# Substitutions in a nanobody designed against YigI

The target is the medium/long-chain acyl-CoA thioesterase YigI from Gammaproteobacteria.

Target sequence: MSKLASLGYTLCEDMQGFSAIAGPYYEKTELGVVTRALEITEQHLNPQGVVHGGVSLAMMDFVIYRAIGDELTHDKQFATIQLNTNFLAAVKLGDVVYGRGRIQRSTRSVIFAEGELYTETRSTMQGTGIWKVLGSK

Starting nanobody, numbered sequentially rather than by an antibody scheme: EVQLVESGGGLVQAGGSLRLSCAASGFTHPVIVSGWYRQAPGKQRVVVASIDNGGTTNYPDSVKGRFTISRDNAKNTVYLQMNSLKPEDTAVYYCAKARLRGVRARLHWGQGTQVTVSS

The predicted pose of the binder on its target:
């Protein structure tokens, strides 16, 4: 049984394409609070056996996008305009990386949001960004 | 140090009522949502009520209309009023609170209080 399944996490919906490759991502909801997670496996490593920085970037984008949906609606599409990140600590093979995002400010056409990636012991990435509200899916 | 202390559990006959209380202390960061879970023997812990900072409440269909969550922010206390109790409501009831630390949310749990509904 995977680490995440034993902790009550389930696979996120629409895990196909790039999200399945960069992920797969899992989620758990407690009291309406959603946490997403990724178990680091060999597919996430660069040739030197270190976690590729792109893995954390992809997870951050995913985590914030899904958090926008959680807070507003999953019936609309949002397009990334900007994502700025700081790599705070290393991520290693076998780590479980958790992620949460939240809306900082929402307008009719633009959403400002932030996210954090972390392990049980430390923060590994922080991010902020801007998303364009498109339309109904 | 965060503490959640449940009280108000006990034995009650079917059709009866109980009111659970959850007193909170030691929170240094804002609480964004409070709730009650229950765990029947051999089953997973499931949510039965939640209340967020705006006062919005949520209940699963199995208890909707019978259970009411409320809070007294001055006393840092959350309540669960349970009416029209049924034997299937028998479980350990846990208070839970989620707090924010930055964007991270951390859940805190109480020790649980037993509710037994006899037929």
């Amino acid at each position: 049984m995977s680490k995440l399944a034993s902790l009550g996490y389930t696979l996120c919906e629409d895990m196909q394409g790039f999200s399945a490759i960069a992920g797969p991502y899992y989620e758990k909801t407690e009291l309406g609070v959603v946490t997403r997670a990724l178990e680091i496996t060999e597919q996430h490593l660069n040739p030197q056996g270190v976690v590729h920085g792109g893995v954390s970037l992809a997870m951050m984008d995913f985590v914030i996008y899904r958090a926008i949906g959680d807070e507003l609606t999953h019936d609309k599409q949002f397009a990334t305009i900007q994502l700025n990140t700081n790599f705070l600590a290393a991520v290693k093979l076998g780590d479980v990386v958790y992620g949460r995002g939240r809306i900082q400010r929402s307008t009719r056409s633009v959403i400002f949001a932030e996210g954090e990636l972390y392990t049980e012991t430390r923060s590994t990435m922080q991010g902020t960004g801007i998303w364009k509200v498109l339309g109904s899916k | 140090e965060v503490q959640l202390v449940e009280s108000g559990g006990g034995l009650v006959q079917a059709g009866g009522s109980l009111r659970l209380s959850c007193a909170a202390s030691g929170f240094t960061h804002p609480v964004i949502v409070s709730g009650w879970y229950r765990q029947a023997p051999g089953k997973q812990r499931v949510v039965v009520a939640s209340i967020d900072n705006g006062g919005t409440t949520n209940y699963p269909d199995s208890v909707k209309g019978r259970f009411t969550i409320s809070r007294d922010n001055a006393k840092n206390t959350v309540y669960l009023q349970m009416n029209s109790l049924k034997p299937e409501d028998t479980a350990v009831y846990y208070c839970a609170k989620a707090r924010l630390r930055g964007v991270r949310a951390r859940l805190h749990w109480g020790q649980g209080t037993q509710v037994t509904v006899s037929s």

All structures and binding outcomes here are computed predictions, and none comes from an experiment.

## 1. A98I

The A98I candidate shows improved predicted binding over the starting design. In the binder's third complementarity-determining region (CDR3), Ala98 only grazes target Leu31 and Val33. Isoleucine reaches further, settling against both and against target Glu30. The added nonpolar contact probably explains the gain, which comes even though a hydrogen bond from binder framework residue Tyr37 to the target Leu31 backbone is lost. This candidate becomes the reference, the design on which further substitutions are made and judged.

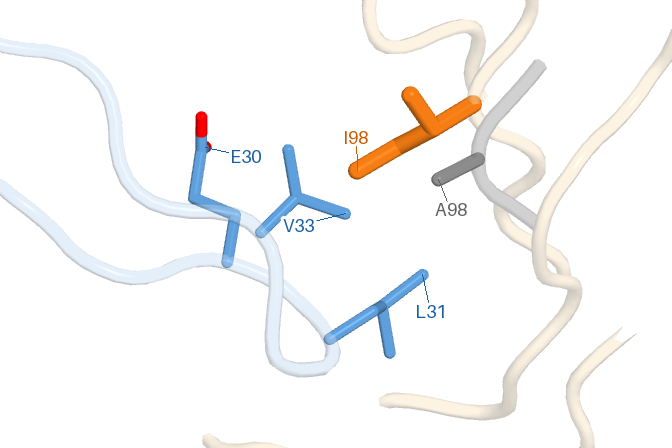
A98I beside target Glu30, Leu31 and Val33, with the old side chain in gray, the new one in orange and target residues in blue. Dashes in these pictures mark polar contacts in a single prediction; the text counts only contacts that most of the models share.

## 2. L100K

For L100K, the computed result is weaker binding. Leu100, in the binder's CDR3, makes only slight contact with target Arg100. Lysine in its place brings a positive charge close to target Arg102, so repulsion is the likely cause. Even a residue that makes little contact can be costly to change if its replacement sits near a like charge. The reference keeps Leu100.

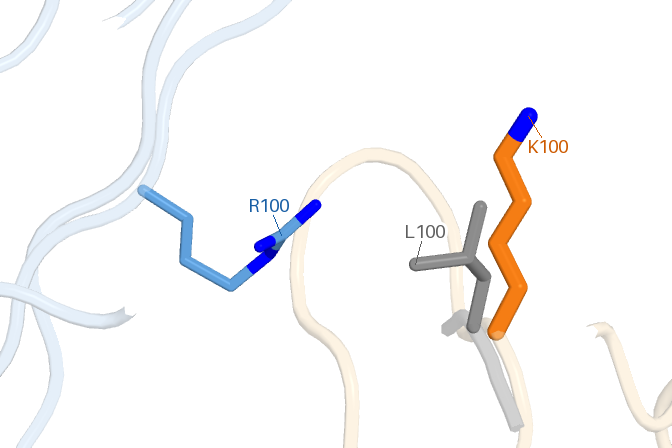
L100K shown with target Arg100.

## 3. G35R

Given G35R, the binder will likely bind the target far worse. Gly35, in its CDR1, lies just within reach of target Leu31. With arginine there, the complex cannot be modelled reliably, so there are no new contacts to interpret. One plausible reading is that a long, charged side chain does not fit where glycine has only a hydrogen. The substitution is dropped.

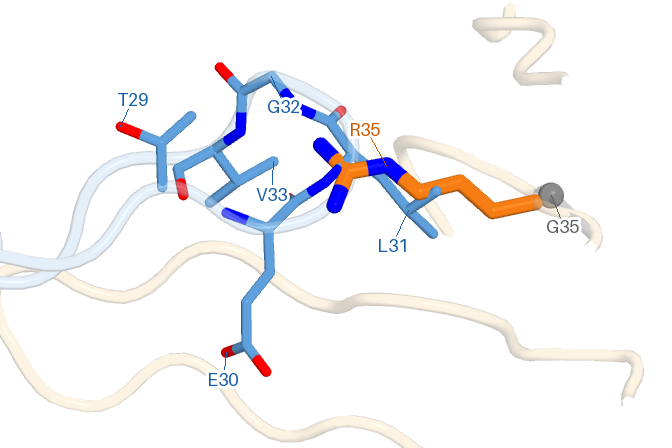
The G35R candidate laid onto the reference pose, with target Thr29, Glu30, Leu31, Gly32 and Val33.

## 4. V103S

V103S is predicted to be detrimental to binding. Binder Val103, in CDR3, makes a backbone hydrogen bond to target Arg100 and rests against Arg100, Gly101, Arg102 and Glu114 in the target's strands. Serine keeps that bond and adds a backbone bond to target Glu116, but loses the packing.

Although arginine and glutamate have charged tips, their hydrocarbon stems offer a surface for nonpolar groups. Covering that surface appears to be worth more than the extra hydrogen bond, and the reference is unchanged.

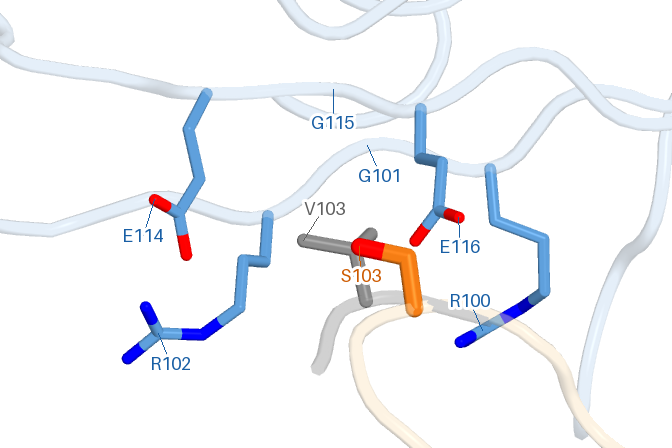
V103S with target Arg100 to Arg102 and Glu114 to Glu116.

## 5. V103T

Modelled binding deteriorates after V103T. Threonine has nearly the shape of valine, with a hydroxyl replacing a methyl group. At this CDR3 position it preserves the backbone bond to target Arg100 and the contacts with target Arg100, Arg102 and Glu114, but no longer lies against target Gly101. The result suggests that nonpolar character matters here as well as shape. Threonine is not carried forward.

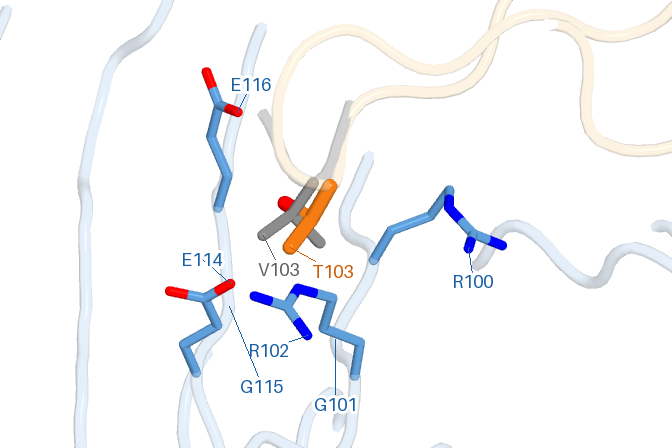
V103T with target Arg100, Gly101, Arg102, Glu114, Gly115 and Glu116.

## 6. R104E

The R104E candidate shows greatly reduced predicted binding. In the reference, binder Arg104 of CDR3 leans on target Tyr118, and in the starting model it also forms a salt bridge with target Glu116. The glutamate candidate has no dependable placement on the target. Reversing the charge probably sets it against target Glu116, while the shorter side chain may cover less of the tyrosine ring. Arg104 stays in the binder.

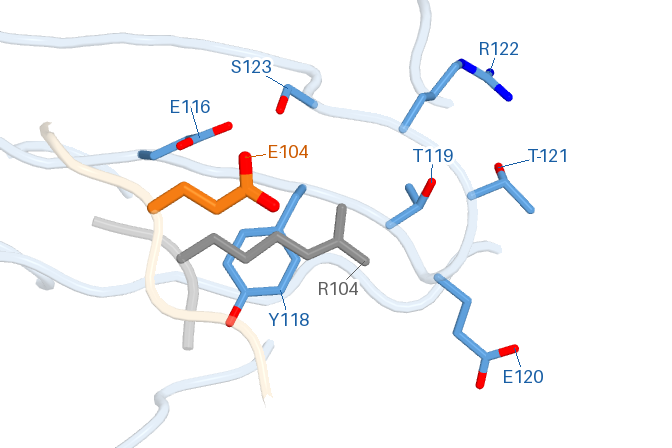
R104E with target Glu116 and the stretch from Tyr118 to Ser123.

## 7. L107I

Tighter binding is computed for L107I. Binder Leu107, in CDR3, only brushes target Glu30 and Leu31 in the reference, whereas isoleucine sits against Glu30. Contacts shift elsewhere too. Binder Tyr37 regains its hydrogen bond to the target Leu31 backbone, and binder Val103 and Arg104 both meet target Glu116, although Val103 loses touch with target Gly101.

Leucine and isoleucine are the same size but branch at different carbons, so the gain may reflect a shape that seats the whole loop better. The reference is now A98I+L107I.

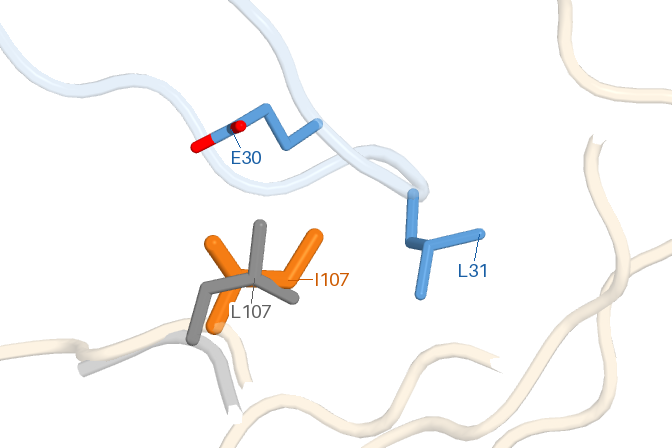
L107I beside target Glu30 and Leu31.

## 8. G35P

With G35P, the binder is expected to bind far worse. Proline at this CDR1 position makes fuller contact with target Leu31 than glycine does. Binder Val47 also reaches that leucine, and binder Val103 picks up target Gly101 and Gly115. However, binder Tyr37 loses its hydrogen bond to the target Leu31 backbone, and binder Ile98 comes away from target Glu30 and Val33.

Proline restricts the backbone and lacks an amide hydrogen, so it may distort this part of the binder at a cost the new contacts cannot repay. Together with G35R, this suggests a need for glycine's small size or flexibility. The reference retains Gly35.

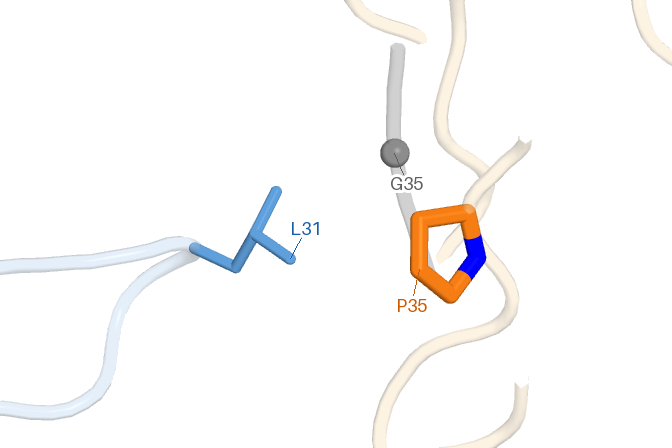
G35P beside target Leu31.

## 9. I107E

Applied to the reference, I107E is predicted to harm binding. Glutamate at this CDR3 position still lies against target Glu30 and gains a salt bridge with target Lys28, but its negative charge is now close to that of Glu30. The binder also loses the Tyr37 hydrogen bond to target Leu31, and its Val103 and Arg104 no longer rest on target Glu116. Repulsion and these losses seem to outweigh the salt bridge, so the binder keeps Ile107.

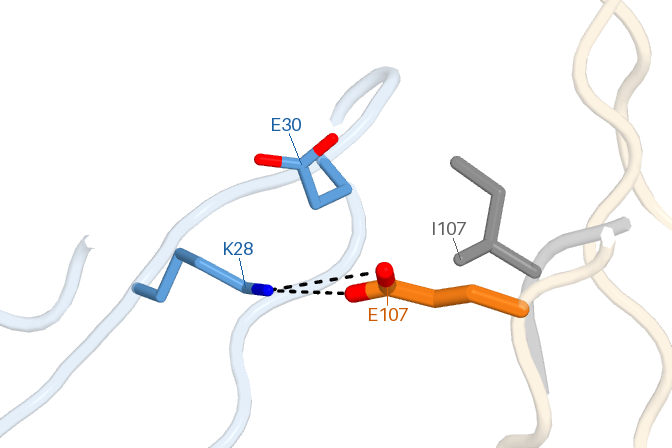
I107E with target Lys28 and Glu30.

## 10. R104P

Predicted binding deteriorates sharply after R104P. In the current reference, binder Arg104 lies along target Glu116 and Tyr118 and forms a salt bridge with the glutamate. The proline candidate yields no trustworthy model of the complex. Proline may bend CDR3 unfavorably, but it also shares with R104E the loss of a long, positively charged side chain, which could explain both results. The substitution is set aside.

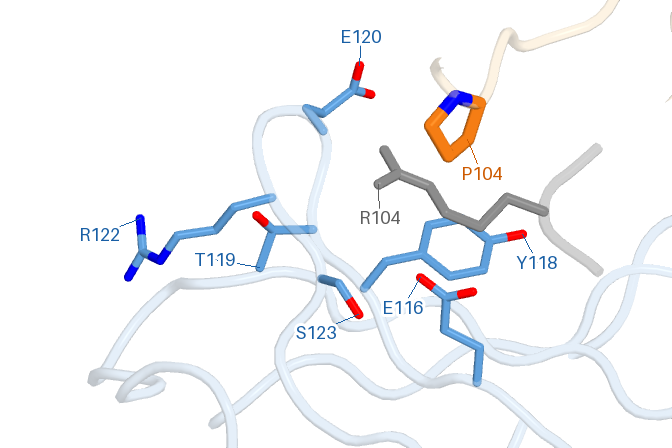
The R104P candidate laid onto the reference pose, with target Glu116, Tyr118, Thr119, Glu120, Arg122 and Ser123.

## 11. V103D

The V103D candidate shows much poorer modelled binding. In the reference, binder Val103 has its backbone bond to target Arg100 and fits against target Arg102, Glu114 and Glu116. With aspartate, the binder's position on the target becomes uncertain. Like serine and threonine, aspartate gives up nonpolar surface. It would also put a negative charge near the target glutamates, which may be why the penalty is larger. The reference stays as it is.

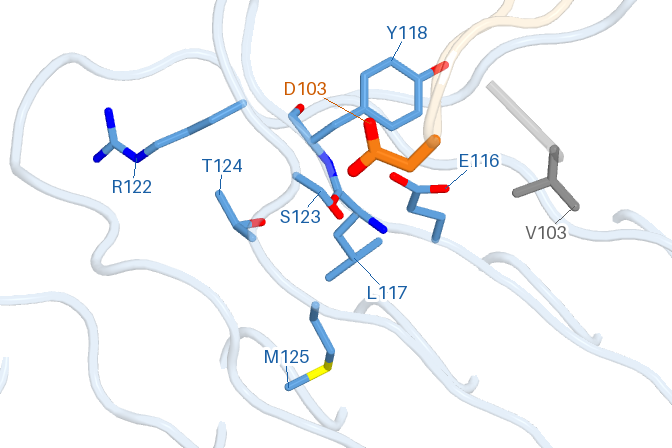
The V103D candidate laid onto the reference pose, with target Glu116 to Tyr118 and Arg122 to Met125.

## 12. V103L

For V103L, the computed binding is far tighter. Leucine retains valine's backbone bond to target Arg100 and its contacts with target Arg102, Glu114 and Glu116, and extends the packing to target Arg100 and Gly115. New backbone hydrogen bonds also form, from binder Leu103 to target Glu116 and from binder Ala105 to target Tyr118.

The longer nonpolar side chain appears to fill this patch more completely while letting CDR3 lie along the target strand. Serine also makes the bond to target Glu116 yet fares worse than valine, so that bond alone is unlikely to explain the gain. The reference becomes A98I+V103L+L107I.

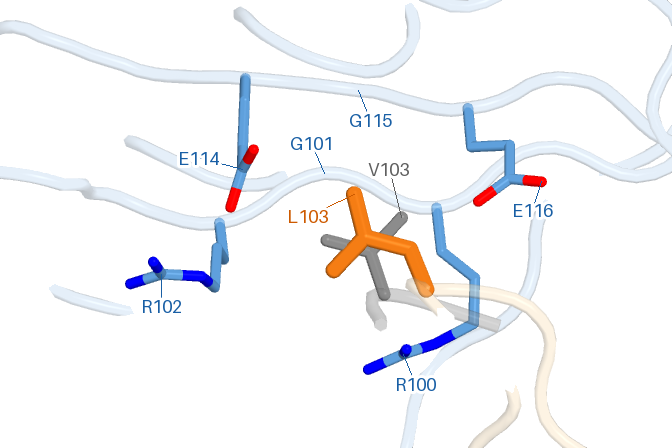
V103L with target Arg100 to Arg102 and Glu114 to Glu116.

## 13. S50Q

If given S50Q, the binder will likely bind about as well as before. Ser50, in its CDR2, has marginal contact with target Leu31. The longer glutamine rests on that leucine and hydrogen-bonds to its backbone. These added contacts do not explain the flat result, though the cost of ordering a flexible polar side chain and removing its water may offset them. The reference keeps Ser50.

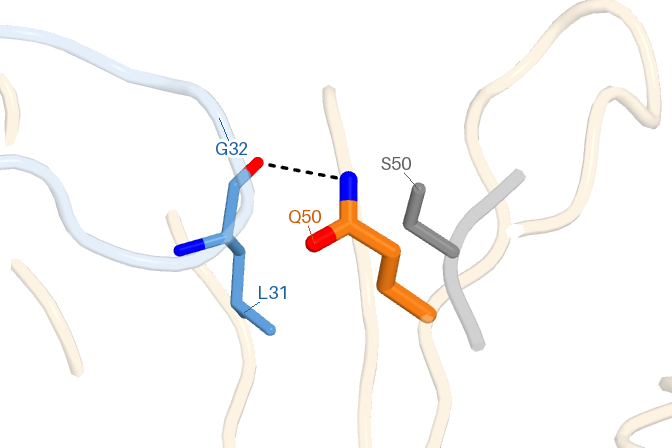
S50Q beside target Leu31 and Gly32.

## 14. L103G

L103G is predicted to be highly detrimental to binding. Binder Leu103 spans target Arg100, Arg102 and Glu114 to Glu116, with backbone bonds to Arg100 and Glu116. With glycine, no reliable bound arrangement emerges. Glycine could in principle make the same backbone bonds, so the result suggests that they need the support of a side chain, and added flexibility in CDR3 may contribute too. Leucine is retained.

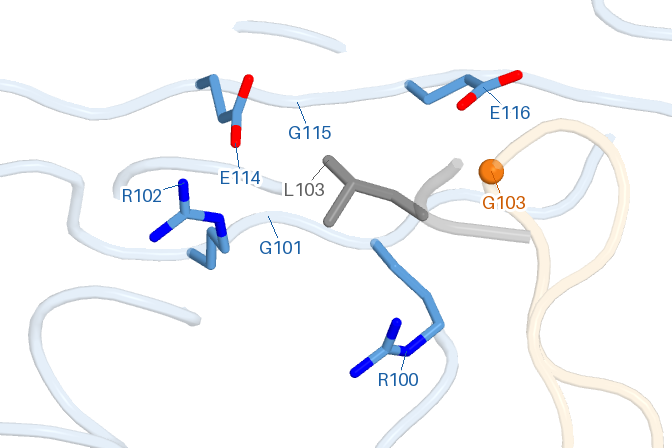
The L103G candidate laid onto the reference pose, with target Arg100 to Arg102 and Glu114 to Glu116.

## 15. R101H

Modelled binding remains comparable after R101H. Binder Arg101, in CDR3, only skims target Glu116, and histidine does the same. Neither side chain seems to contribute much, which shows that a residue can belong to the main binding loop without carrying the interface. The reference keeps Arg101.

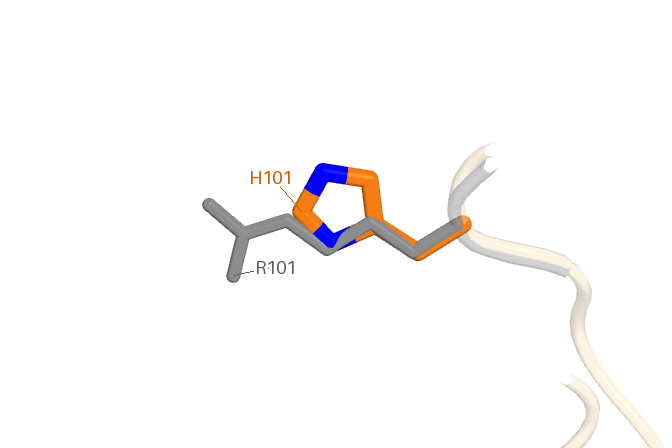
R101H, with no target residue near enough to be drawn.

## 16. I98V

The I98V candidate shows essentially unchanged predicted binding. Valine is a carbon smaller than isoleucine, and at this CDR3 position it keeps contact with target Leu31 and Val33 while giving up target Glu30. This suggests that the advantage of isoleucine over alanine comes mainly from the target's nonpolar residues. Ile98 remains in the reference.

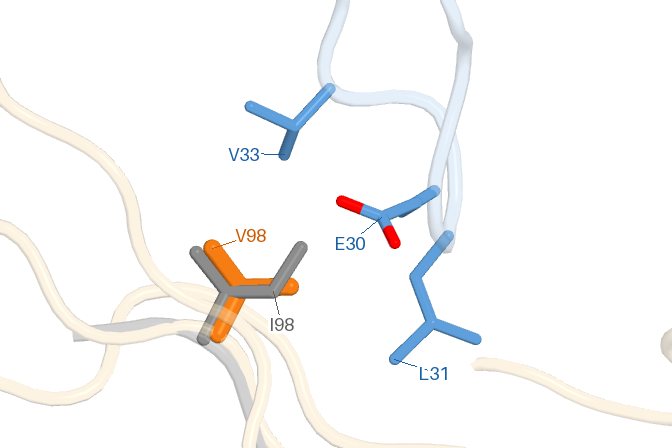
I98V beside target Glu30, Leu31 and Val33.

## The final design

The best design overall is A98I+V103L+L107I. It is predicted to bind far better than the starting nanobody, and its interface is modelled with confidence.

Final sequence: EVQLVESGGGLVQAGGSLRLSCAASGFTHPVIVSGWYRQAPGKQRVVVASIDNGGTTNYPDSVKGRFTISRDNAKNTVYLQMNSLKPEDTAVYYCAKIRLRGLRARIHWGQGTQVTVSS

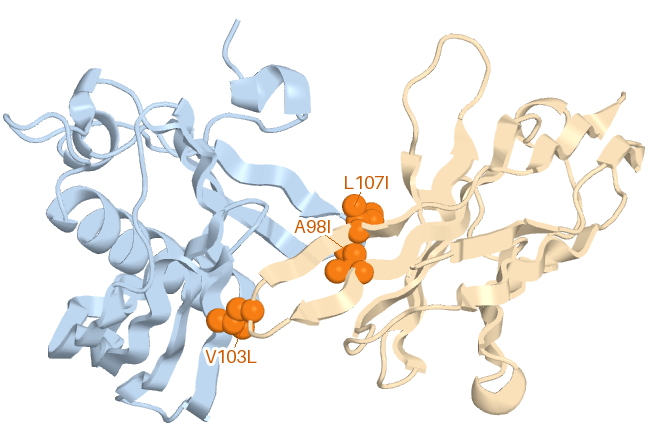
The whole final complex, with the target in pale blue, the binder in pale orange and the side chains changed by A98I+V103L+L107I as orange spheres.

## What YigI wants from a binder

On the target strands that carry Arg100, Arg102, Glu114 and Glu116, the predictions favor a sizeable nonpolar side chain despite the surrounding charges. Leucine is the best residue tried at binder position 103, with valine well behind. Serine and threonine fall below valine, and aspartate and glycine are strongly disfavored. Next to it, the binder's long, positive Arg104 is favored, pairing with target Glu116 and lying against target Tyr118 and Ser123. Backbone hydrogen bonds from binder Leu103 and Ala105 help hold this stretch in the model, as does a bond from binder Arg106 to the target Glu120 backbone.

Around target Glu30, Leu31 and Val33, the predictions favor branched nonpolar residues: isoleucine or valine at binder position 98, and isoleucine at 107. The binder's own Val33 and Tyr37 also rest on target Leu31. Binder position 35 is best left as glycine, since arginine and proline both carry large penalties, while the substitutions tried at binder positions 50 and 101 make little difference.

The predictions argue against proline or glutamate at binder position 104, and against charges placed beside like charges, such as lysine at binder position 100 near target Arg102 or glutamate at binder position 107 near target Glu30. An extra hydrogen bond or salt bridge is not enough by itself: every predicted gain here comes from a nonpolar side chain that fits the target more closely.